Side-chain replacements in a minibinder for the aspartate carbamoyltransferase regulatory chain

The target is a bacterial aspartate carbamoyltransferase regulatory chain.

Target sequence: MIKTRSVSAIDNGIVIDHIPAGQSLNIMRLLHVVNSKQRVTLGLNLRSTSLKLKDLIKIENRLLTPQEIEHVAIFAPGATISRIENFKVSEKFSCELPKTIRDVLVCPNQNCINHIESKGYFKLEGSSTQVKLRCFYCEKQFDRDQVEEICL

Starting binder sequence: QTASEKNIALLDVLHDFASILPIPVTFDLDFGEINEIREGDILREAGETALDILLRAAEESAEDEEALERARRFAESLRRDVERVAAELDQ

Predicted complex (target, then binder):
Amino acid sequence: MIKTRSVSAIDNGIVIDHIPAGQSLNIMRLLHVVNSKQRVTLGLNLRSTSLKLKDLIKIENRLLTPQEIEHVAIFAPGATISRIENFKVSEKFSCELPKTIRDVLVCPNQNCINHIESKGYFKLEGSSTQVKLRCFYCEKQFDRDQVEEICL
Amino acid sequence: QTASEKNIALLDVLHDFASILPIPVTFDLDFGEINEIREGDILREAGETALDILLRAAEESAEDEEALERARRFAESLRRDVERVAAELDQ
């Protein structure tokens, strides 16, 4: 059922923490969690040490593929992923943006063939503090905030 | 309506609630159980739970009675929206 109590202990699964507040729905869709019979803890508008609000997702009995981790990084830059095994954190890392990004971003150039024939395909350029994205189809470069995610 | 469509509608309502009032809320969702129950009823339960949390927070932080009454009126409006969506899901 739906309950308001916070943490249930999980034996195995993942925790995605430090999600920018409001992005957890996109991540739930991205990981196809709503199509499963999995048990999920969803924390919305939690306080963080940075004084910014964050979301948190805990999924029982789930592992993420490297590609799924890359896609999570697109929607939730700076998120951390903890793998839980036998009720303990066995691995913890920050999501990193990949060198190339497919399928989840939309080219801002309205004249790009991306809008006609294909899903997004971008190369990550620039620095970790000033991310630039180059569309493989029209070859134009954009700032990260100019490039929107697809609606899943 | 498929189970995934109903679960997406539930998440949309919870997300909209959280985006309007930035208070901390935690939900424990068992999609195995949720898929076996009418989605309208689950949405109504989730909505009432979230509204109770919101009203408790408003009662603790309101600066005067007028601010508290504004929060109550907002909660009533949100309750009506939840019921409208829940009724649509039941169809």
């Amino acid at each position: 059922m739906i309950k308001t109590r916070s943490v249930s202990a999980i034996d195995n699964g993942i925790v995605i923490d430090h999600i920018p507040a409001g992005q957890s729905l996109n991540i739930m869709r991205l990981l196809h969690v709503v199509n499963s019979k999995q048990r999920v803890t969803l924390g919305l508008n939690l306080r963080s040490t940075s004084l910014k609000l964050k979301d948190l997702i805990k999924i029982e009995n789930r592992l993420l593929t490297p590609q799924e981790i890359e896609h999570v990084a697109i929607f939730a830059p700076g998120a951390t992923i903890s793998r839980i095994e036998n009720f303990k954190v066995s691995e913890k890392f920050s999501c990193e943006l990949p060198k190339t990004i497919r399928d989840v971003l939309v080219c801002p150039n309205q004249n790009c063939i991306n809008h006609i024939e294909s899903k997004g395909y971008f190369k990550l350029e620039g620095s970790s503090t000033q991310v630039k994205l180059r569309c493989f189809y029209c070859e134009k470069q954009f700032d990260r905030d100019q490039v929107e995610e697809i609606c899943l | 309506q498929t189970a995934s469509e109903k679960n997406i509608a539930l998440l949309d309502v919870l997300h909209d609630f959280a985006s309007i009032l930035p208070i901390p809320v935690t939900f424990d969702l068992d999609f195995g159980e949720i898929n076996e129950i009418r989605e309208g009823d689950i949405l109504r339960e989730a909505g009432e739970t979230a509204l109770d949390i919101l009203l408790r927070a408003a009662e603790e932080s309101a600066e005067d009675e007028e601010a508290l009454e504004r929060a109550r009126r907002f909660a009533e409006s949100l309750r009506r929206d939840v019921e409208r969506v829940a009724a649509e899901l039941d169809q």

All structures and effects on binding described here are computed, not measured.

In the starting design, binder Asp12 on the first helix forms a salt bridge with target Arg29. What does D12W do?

Result: Predicted affinity increases greatly, and this mutant becomes the incumbent, the design on which further replacements are made. Trp12 gives up the salt bridge and rests against target Leu25, while binder Asp30 gains bonds to target Met1 and Arg39. Covering this hydrophobic part of the target helix is probably worth more than an exposed charge pair.

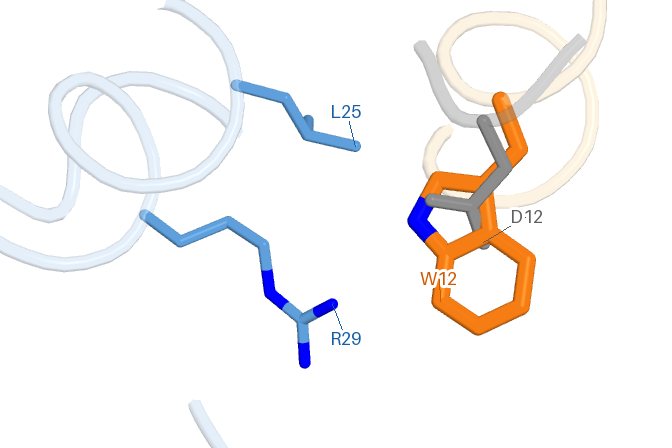
D12W beside target Leu25 and Arg29, with the old side chain gray, the new one orange and target residues blue. Only one of the repeated predictions is pictured each time, with dashes for its possible hydrogen bonds; the text counts only contacts that most of the models share.

On the binder's strand, Thr26 only brushes target residues such as Arg5 and Gly43, while Asp30 pairs with the backbone of target Met1 and forms a salt bridge with Arg39. How does T26S+D30N fare?

Result: The mutant is far less likely to bind, by the model, and is dropped. No reliable bound arrangement emerges. Losing the charge that pairs with target Arg39 may contribute, but the two replacements cannot be separated.

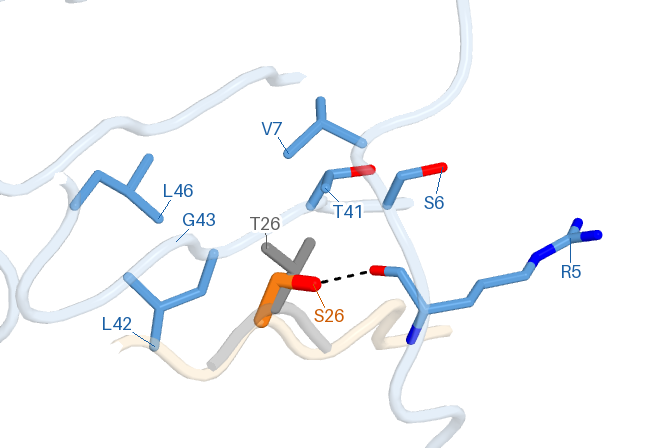
T26S with nearby target residues, including Arg5, Val7, Thr41 and Gly43.

Binder Pro22, in a loop, grazes target Asn45 and Leu53. Binder Phe31, on the second helix, lies against target Val33, Val34 and Val40 and bonds to the backbone of Gln38. What follows from P22R+F31M?

Result: Predicted binding is improved, and both replacements enter the incumbent. Arg22 leans on target Leu53, perhaps through the nonpolar stem of its side chain. Met31 touches target Val34 and Gln38 and keeps the backbone bond. Either replacement, or both, could account for the gain.

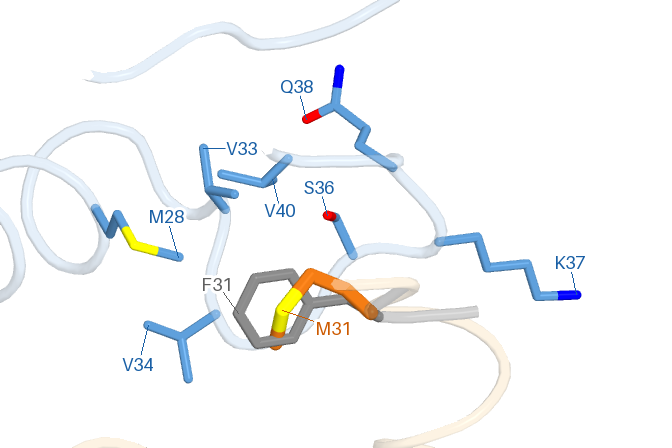
F31M among target residues including Val33, Val34, Gln38 and Val40.

Binder Ile8, on the first helix, has no persistent target contact in the incumbent. What is the effect of I8A?

Result: Predicted affinity decreases sharply, with no dependable placement of the binder, so Ile8 stays. The incumbent's contacts do not explain this. Ile8 does touch target Val34 in the starting design, and its bulk may support that patch or the binder's own fold.

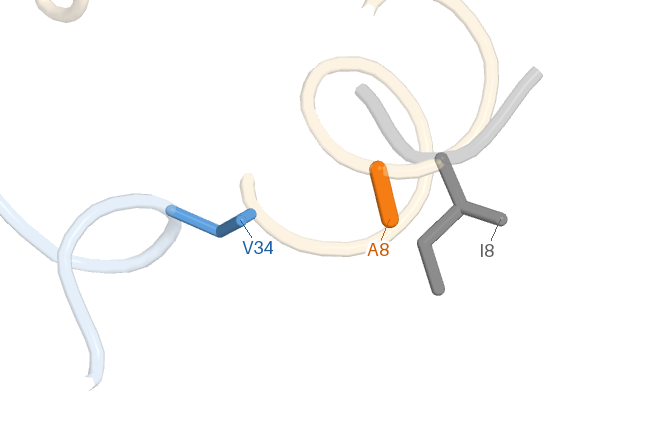
I8A next to target Val34.

Binder Ala46, on the third helix, sits against target Met1. How does A46H compare with the incumbent?

Result: It scores far below the incumbent and is set aside. His46 still touches target Met1, but binder Asp30 loses its backbone bond to that residue, and other strand contacts shift. The larger side chain may disturb the way the target's N-terminus lies against the binder.

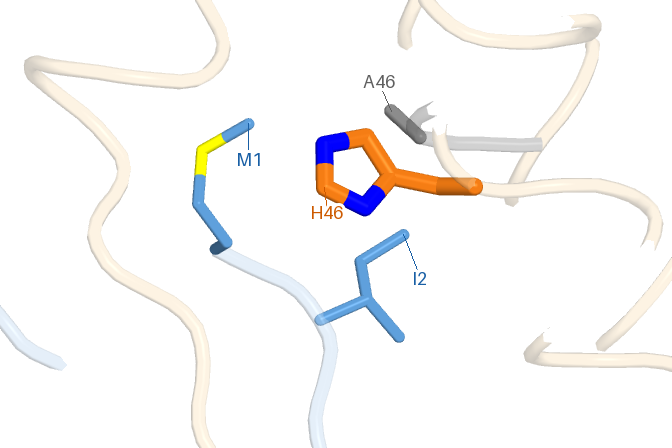
A46H with target Met1 and Ile2.

Binder Val25 meets target Leu44 through both backbone hydrogen bonding and packing, and binder Thr26 now rests on target Arg5 and Gly43. What happens with V25G+T26V?

Result: Predicted binding is greatly reduced, and neither replacement is kept. Gly25 retains the backbone bond but loses the packing against target Leu44, while Val26 touches target Arg5 and Val7. Glycine may loosen the strand as well as uncover the leucine, though its effect is not isolated.

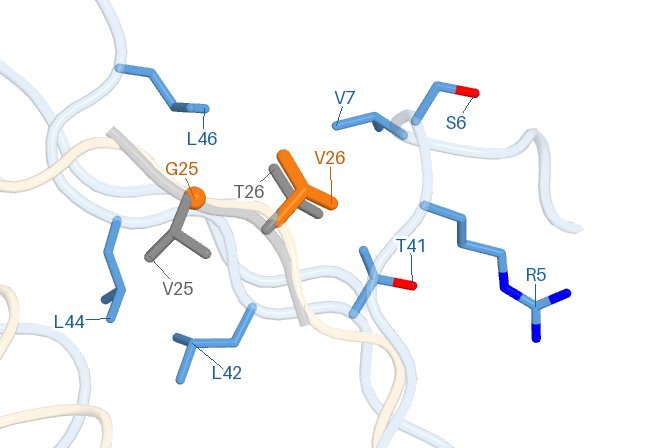
V25G+T26V with target residues including Arg5, Val7, Leu42 and Leu44.

On the strand, binder Asp28 pairs with the backbone of target Lys3, touches Ser6 and forms a salt bridge with Arg39. What does D28N change?

Result: Predicted affinity increases, making this mutant the incumbent. Asn28 keeps the backbone bond, settles against target Lys3 and hydrogen-bonds to Thr41. Binder Trp12 also reaches target Met28 and Val34. An amide can both donate and accept hydrogen bonds, which may suit this spot better than a negative charge.

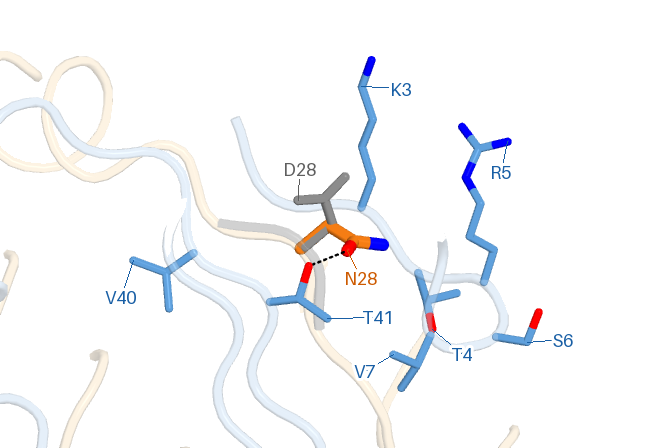
D28N with target residues including Lys3, Ser6 and Thr41.

In this incumbent, binder Ala46 makes only glancing contact with target Met1 and Ile2. How does A46D fare?

Result: By the model, the mutant is much less likely to bind, and Ala46 remains. Asp46 finds no lasting partner on the target, and binder Gly32 loses its backbone bond to target Ser36. Added size or charge near the target's nonpolar N-terminal side chains may be responsible.

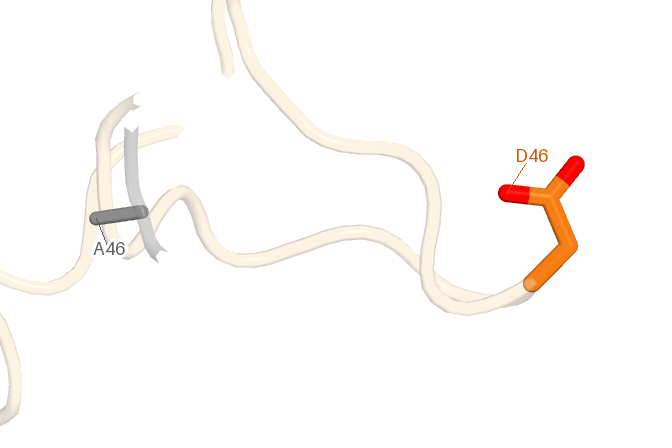
A46D, with the old binder laid onto the new pose and no target residue close enough to draw.

Binder Phe27 pairs with the backbone of target Leu42 and lies against Leu44, while binder Asn28 engages target Lys3 and Thr41. What comes of F27E+N28Q?

Result: There is a large decrease in predicted affinity, and the incumbent stands. The model cannot settle on a complex. Placing a carboxylate beside target Leu44 is a plausible cause, but the longer amide at binder position 28 could also matter.

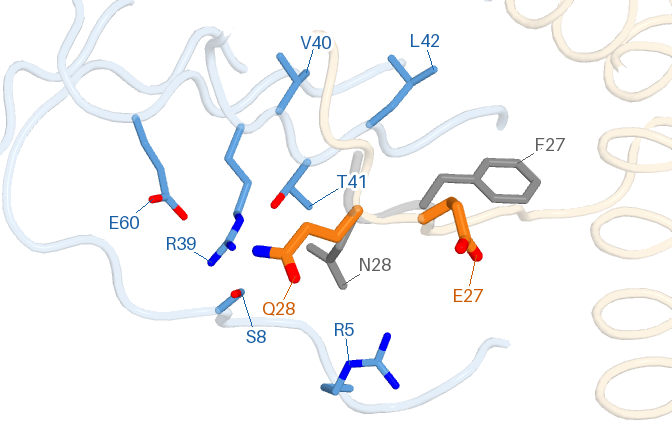
F27E+N28Q with target residues including Arg5, Arg39, Thr41 and Leu42.

With its ring against target Leu44, binder Phe27 occupies the middle of the strand. What does F27M do?

Result: The mutant scores far below the incumbent and is discarded. Met27 preserves the backbone bond to target Leu42 but no longer packs against Leu44. Hydrophobic character alone seems insufficient, perhaps because a flexible chain cannot fill the space as a broad, rigid ring does.

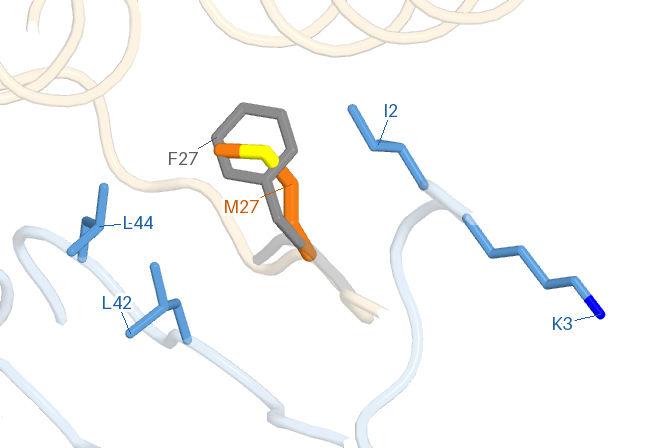
F27M with target Ile2, Lys3, Leu42 and Leu44.

How does F27R, replacing the same binder contact with target Leu42 and Leu44, compare?

Result: Predicted binding is severely reduced, and no trustworthy complex is obtained, so Phe27 is retained. A charged group is probably ill suited to these leucines. Taken with the methionine and glutamate mutants, this suggests a preference for both the shape and the nonpolar surface of phenylalanine.

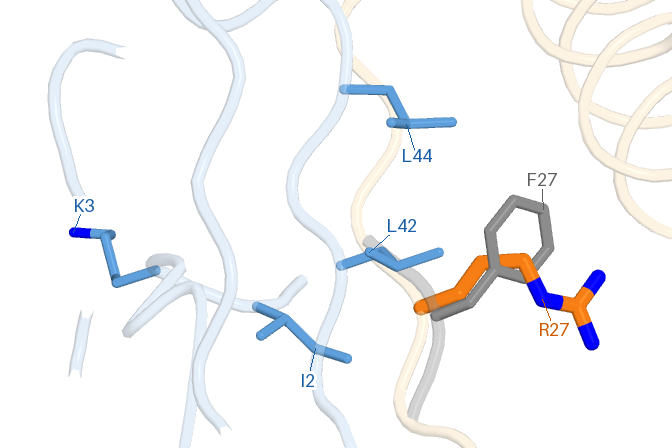
F27R with target Ile2, Lys3, Leu42 and Leu44.

Binder Asp30 links to target Met1 through its backbone and to target Arg39 through its charge. What is the effect of D30V?

Result: Predicted affinity falls steeply, and the mutant, which has no well-defined position on the target, is dropped. Valine cannot form the salt bridge. Neither can the asparagine in T26S+D30N, so both results fit a need for negative charge here.

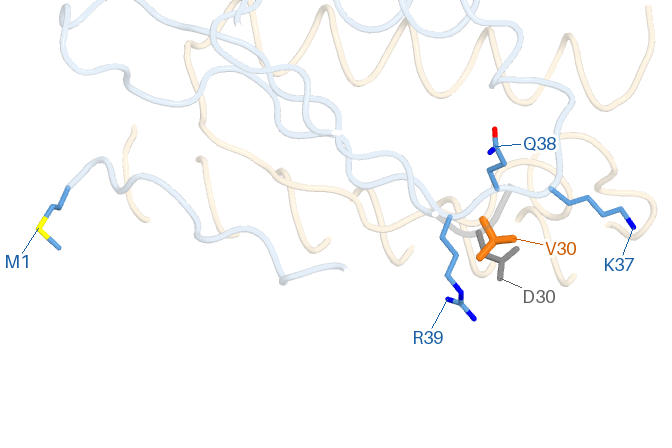
D30V with target Met1, Lys37, Gln38 and Arg39.

Binder Leu29 touches target Ile2 and Leu42 and pairs with the backbone of Val40. What happens with L29M?

Result: The mutant scores below the incumbent, and Leu29 stays. Met29 holds on to target Val40 and Leu42 but loses Ile2. Leucine's forked end may be what lets it reach the target's N-terminal segment and strand at once.

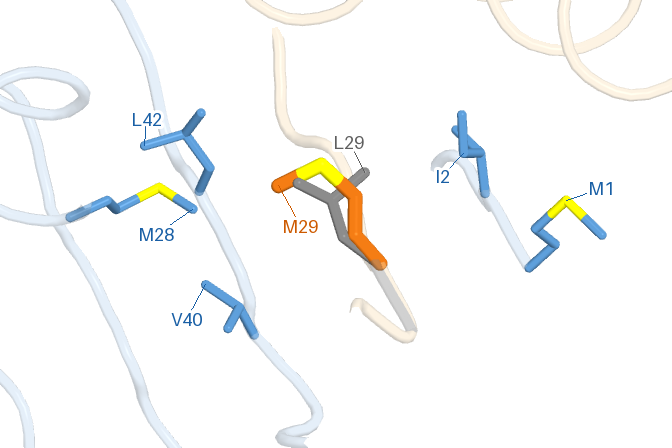
L29M with target residues including Ile2, Val40 and Leu42.

From the third helix, binder Ile53 rests against target Lys3 and Thr4. How does I53W fare?

Result: Binding becomes far less likely, by the model, and the incumbent is kept. Trp53 touches target Thr4 but not Lys3, and binder Trp12 loses target Met28. The indole may be too bulky here, although these modest contact changes do not fully explain so large an effect.

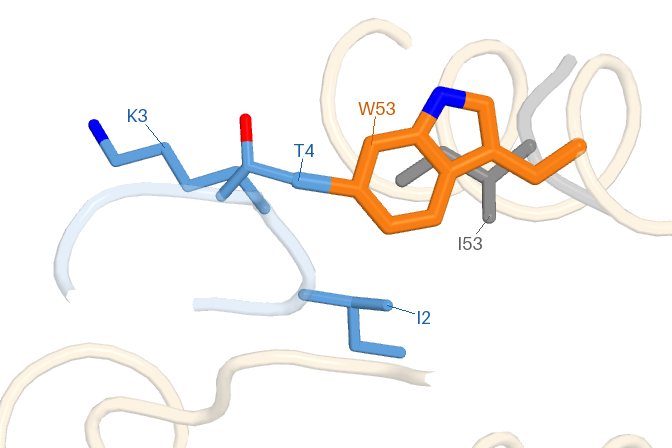
I53W with target Ile2, Lys3 and Thr4.

Binder Val25 pairs with and lies against target Leu44, while binder Asn28 contacts target Lys3 and hydrogen-bonds to Thr41. What does V25I+N28G do?

Result: Predicted binding is strongly reduced, and neither replacement carries forward. Ile25 reproduces valine's contacts, whereas Gly28 keeps only the backbone bond to target Lys3. That points toward the missing side chain and added flexibility of glycine, without ruling out a cost from isoleucine.

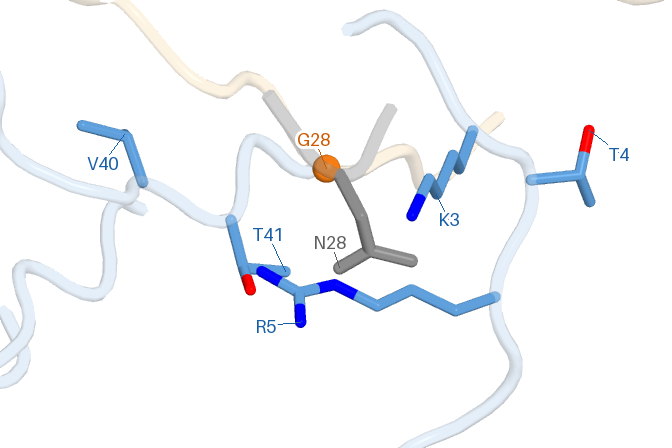
N28G with target Lys3, Thr4, Arg5, Val40 and Thr41.

Binder Asn28 lies against target Lys3 and forms a hydrogen bond with Thr41. What follows from N28H?

Result: Predicted binding is essentially unchanged, so the incumbent keeps Asn28. His28 maintains the bonds to target Lys3 and Thr41, adds hydrogen bonds to the backbone of Thr4 and Arg5, and packs more widely. Extra contacts need not raise predicted affinity, and the bond to target Thr41, shared by both side chains, may be what matters.

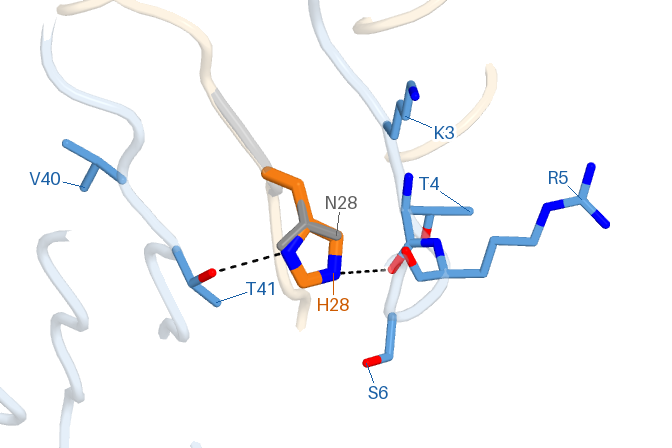
N28H with target residues including Lys3, Thr4, Arg5 and Thr41.

Binder Ala46 lies just within reach of target Met1 and Ile2. What is the effect of A46L?

Result: The mutant scores far below the incumbent, yields no credible bound structure and is not kept. Histidine, aspartate and leucine differ widely in chemistry but are all larger than alanine, so limited room is the simplest inference.

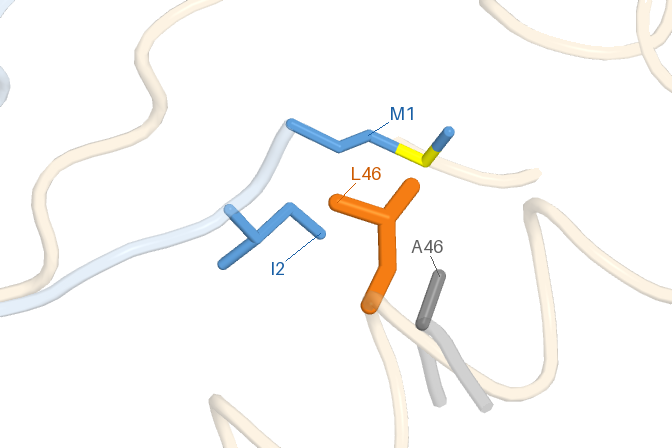
A46L laid onto the earlier design's pose, with target Met1 and Ile2.

Binder Asp16, on the first helix, skims target Leu25, and binder Leu29 spans target Ile2 and Leu42. How does D16N+L29I compare?

Result: Predicted affinity decreases, leaving the incumbent in place. Asn16 makes no consistent contact, Ile29 keeps target Val40 and Leu42 but loses Ile2, and binder Trp12 loses target Met28, Arg29 and Val34. The loss of target Ile2 echoes L29M and suggests that leucine's shape matters, though D16N may contribute.

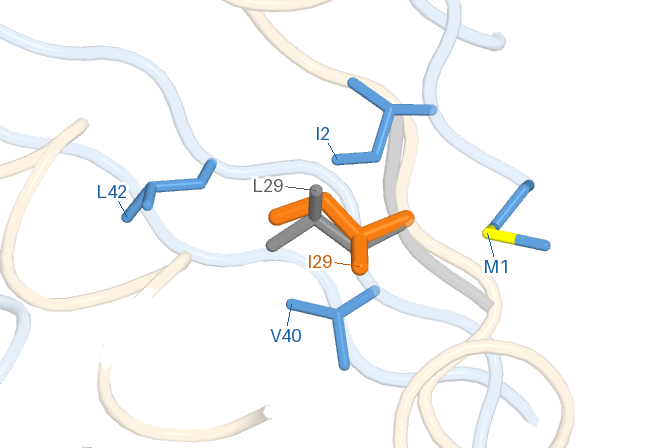
L29I with target Met1, Ile2, Val40 and Leu42.

The best design overall carries D12W+P22R+D28N+F31M. Its predicted affinity is far above that of the starting design, and its interface is modelled with confidence.

Final binder sequence: QTASEKNIALLWVLHDFASILRIPVTFNLDMGEINEIREGDILREAGETALDILLRAAEESAEDEEALERARRFAESLRRDVERVAAELDQ

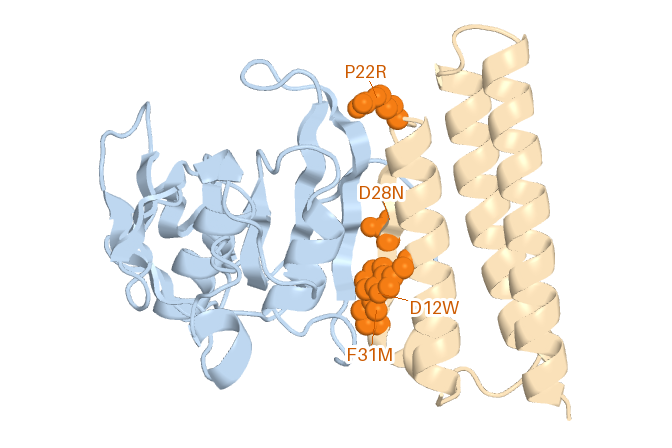
The whole final complex, with the target pale blue, the binder pale orange and the side chains that differ from the start as orange spheres.

The predictions favor a binder strand whose backbone pairs with target Val40, Leu42 and Leu44 on one side and target Met1 and Lys3 on the other. Along that binder strand, they favor phenylalanine at 27 against target Leu44, leucine at 29 between target Ile2 and Leu42, and aspartate at 30 facing target Arg39. Binder position 28 does best with asparagine or histidine, both of which hydrogen-bond to target Thr41. Binder Val25 and Thr26 are reasonable to keep, although they are changed only in combinations.

Beyond the strand, the largest predicted gain comes from tryptophan at binder position 12, which in the final design covers target Leu25, Met28, Arg29 and Val34. The predictions also favor isoleucine at binder positions 8 and 53, a small alanine at 46, and Arg22 with Met31 as a pair. They argue against enlarging binder positions 46 or 53, trimming 8 to alanine, removing the ring at 27 or the charge at 30, and probably against putting glycine in the strand.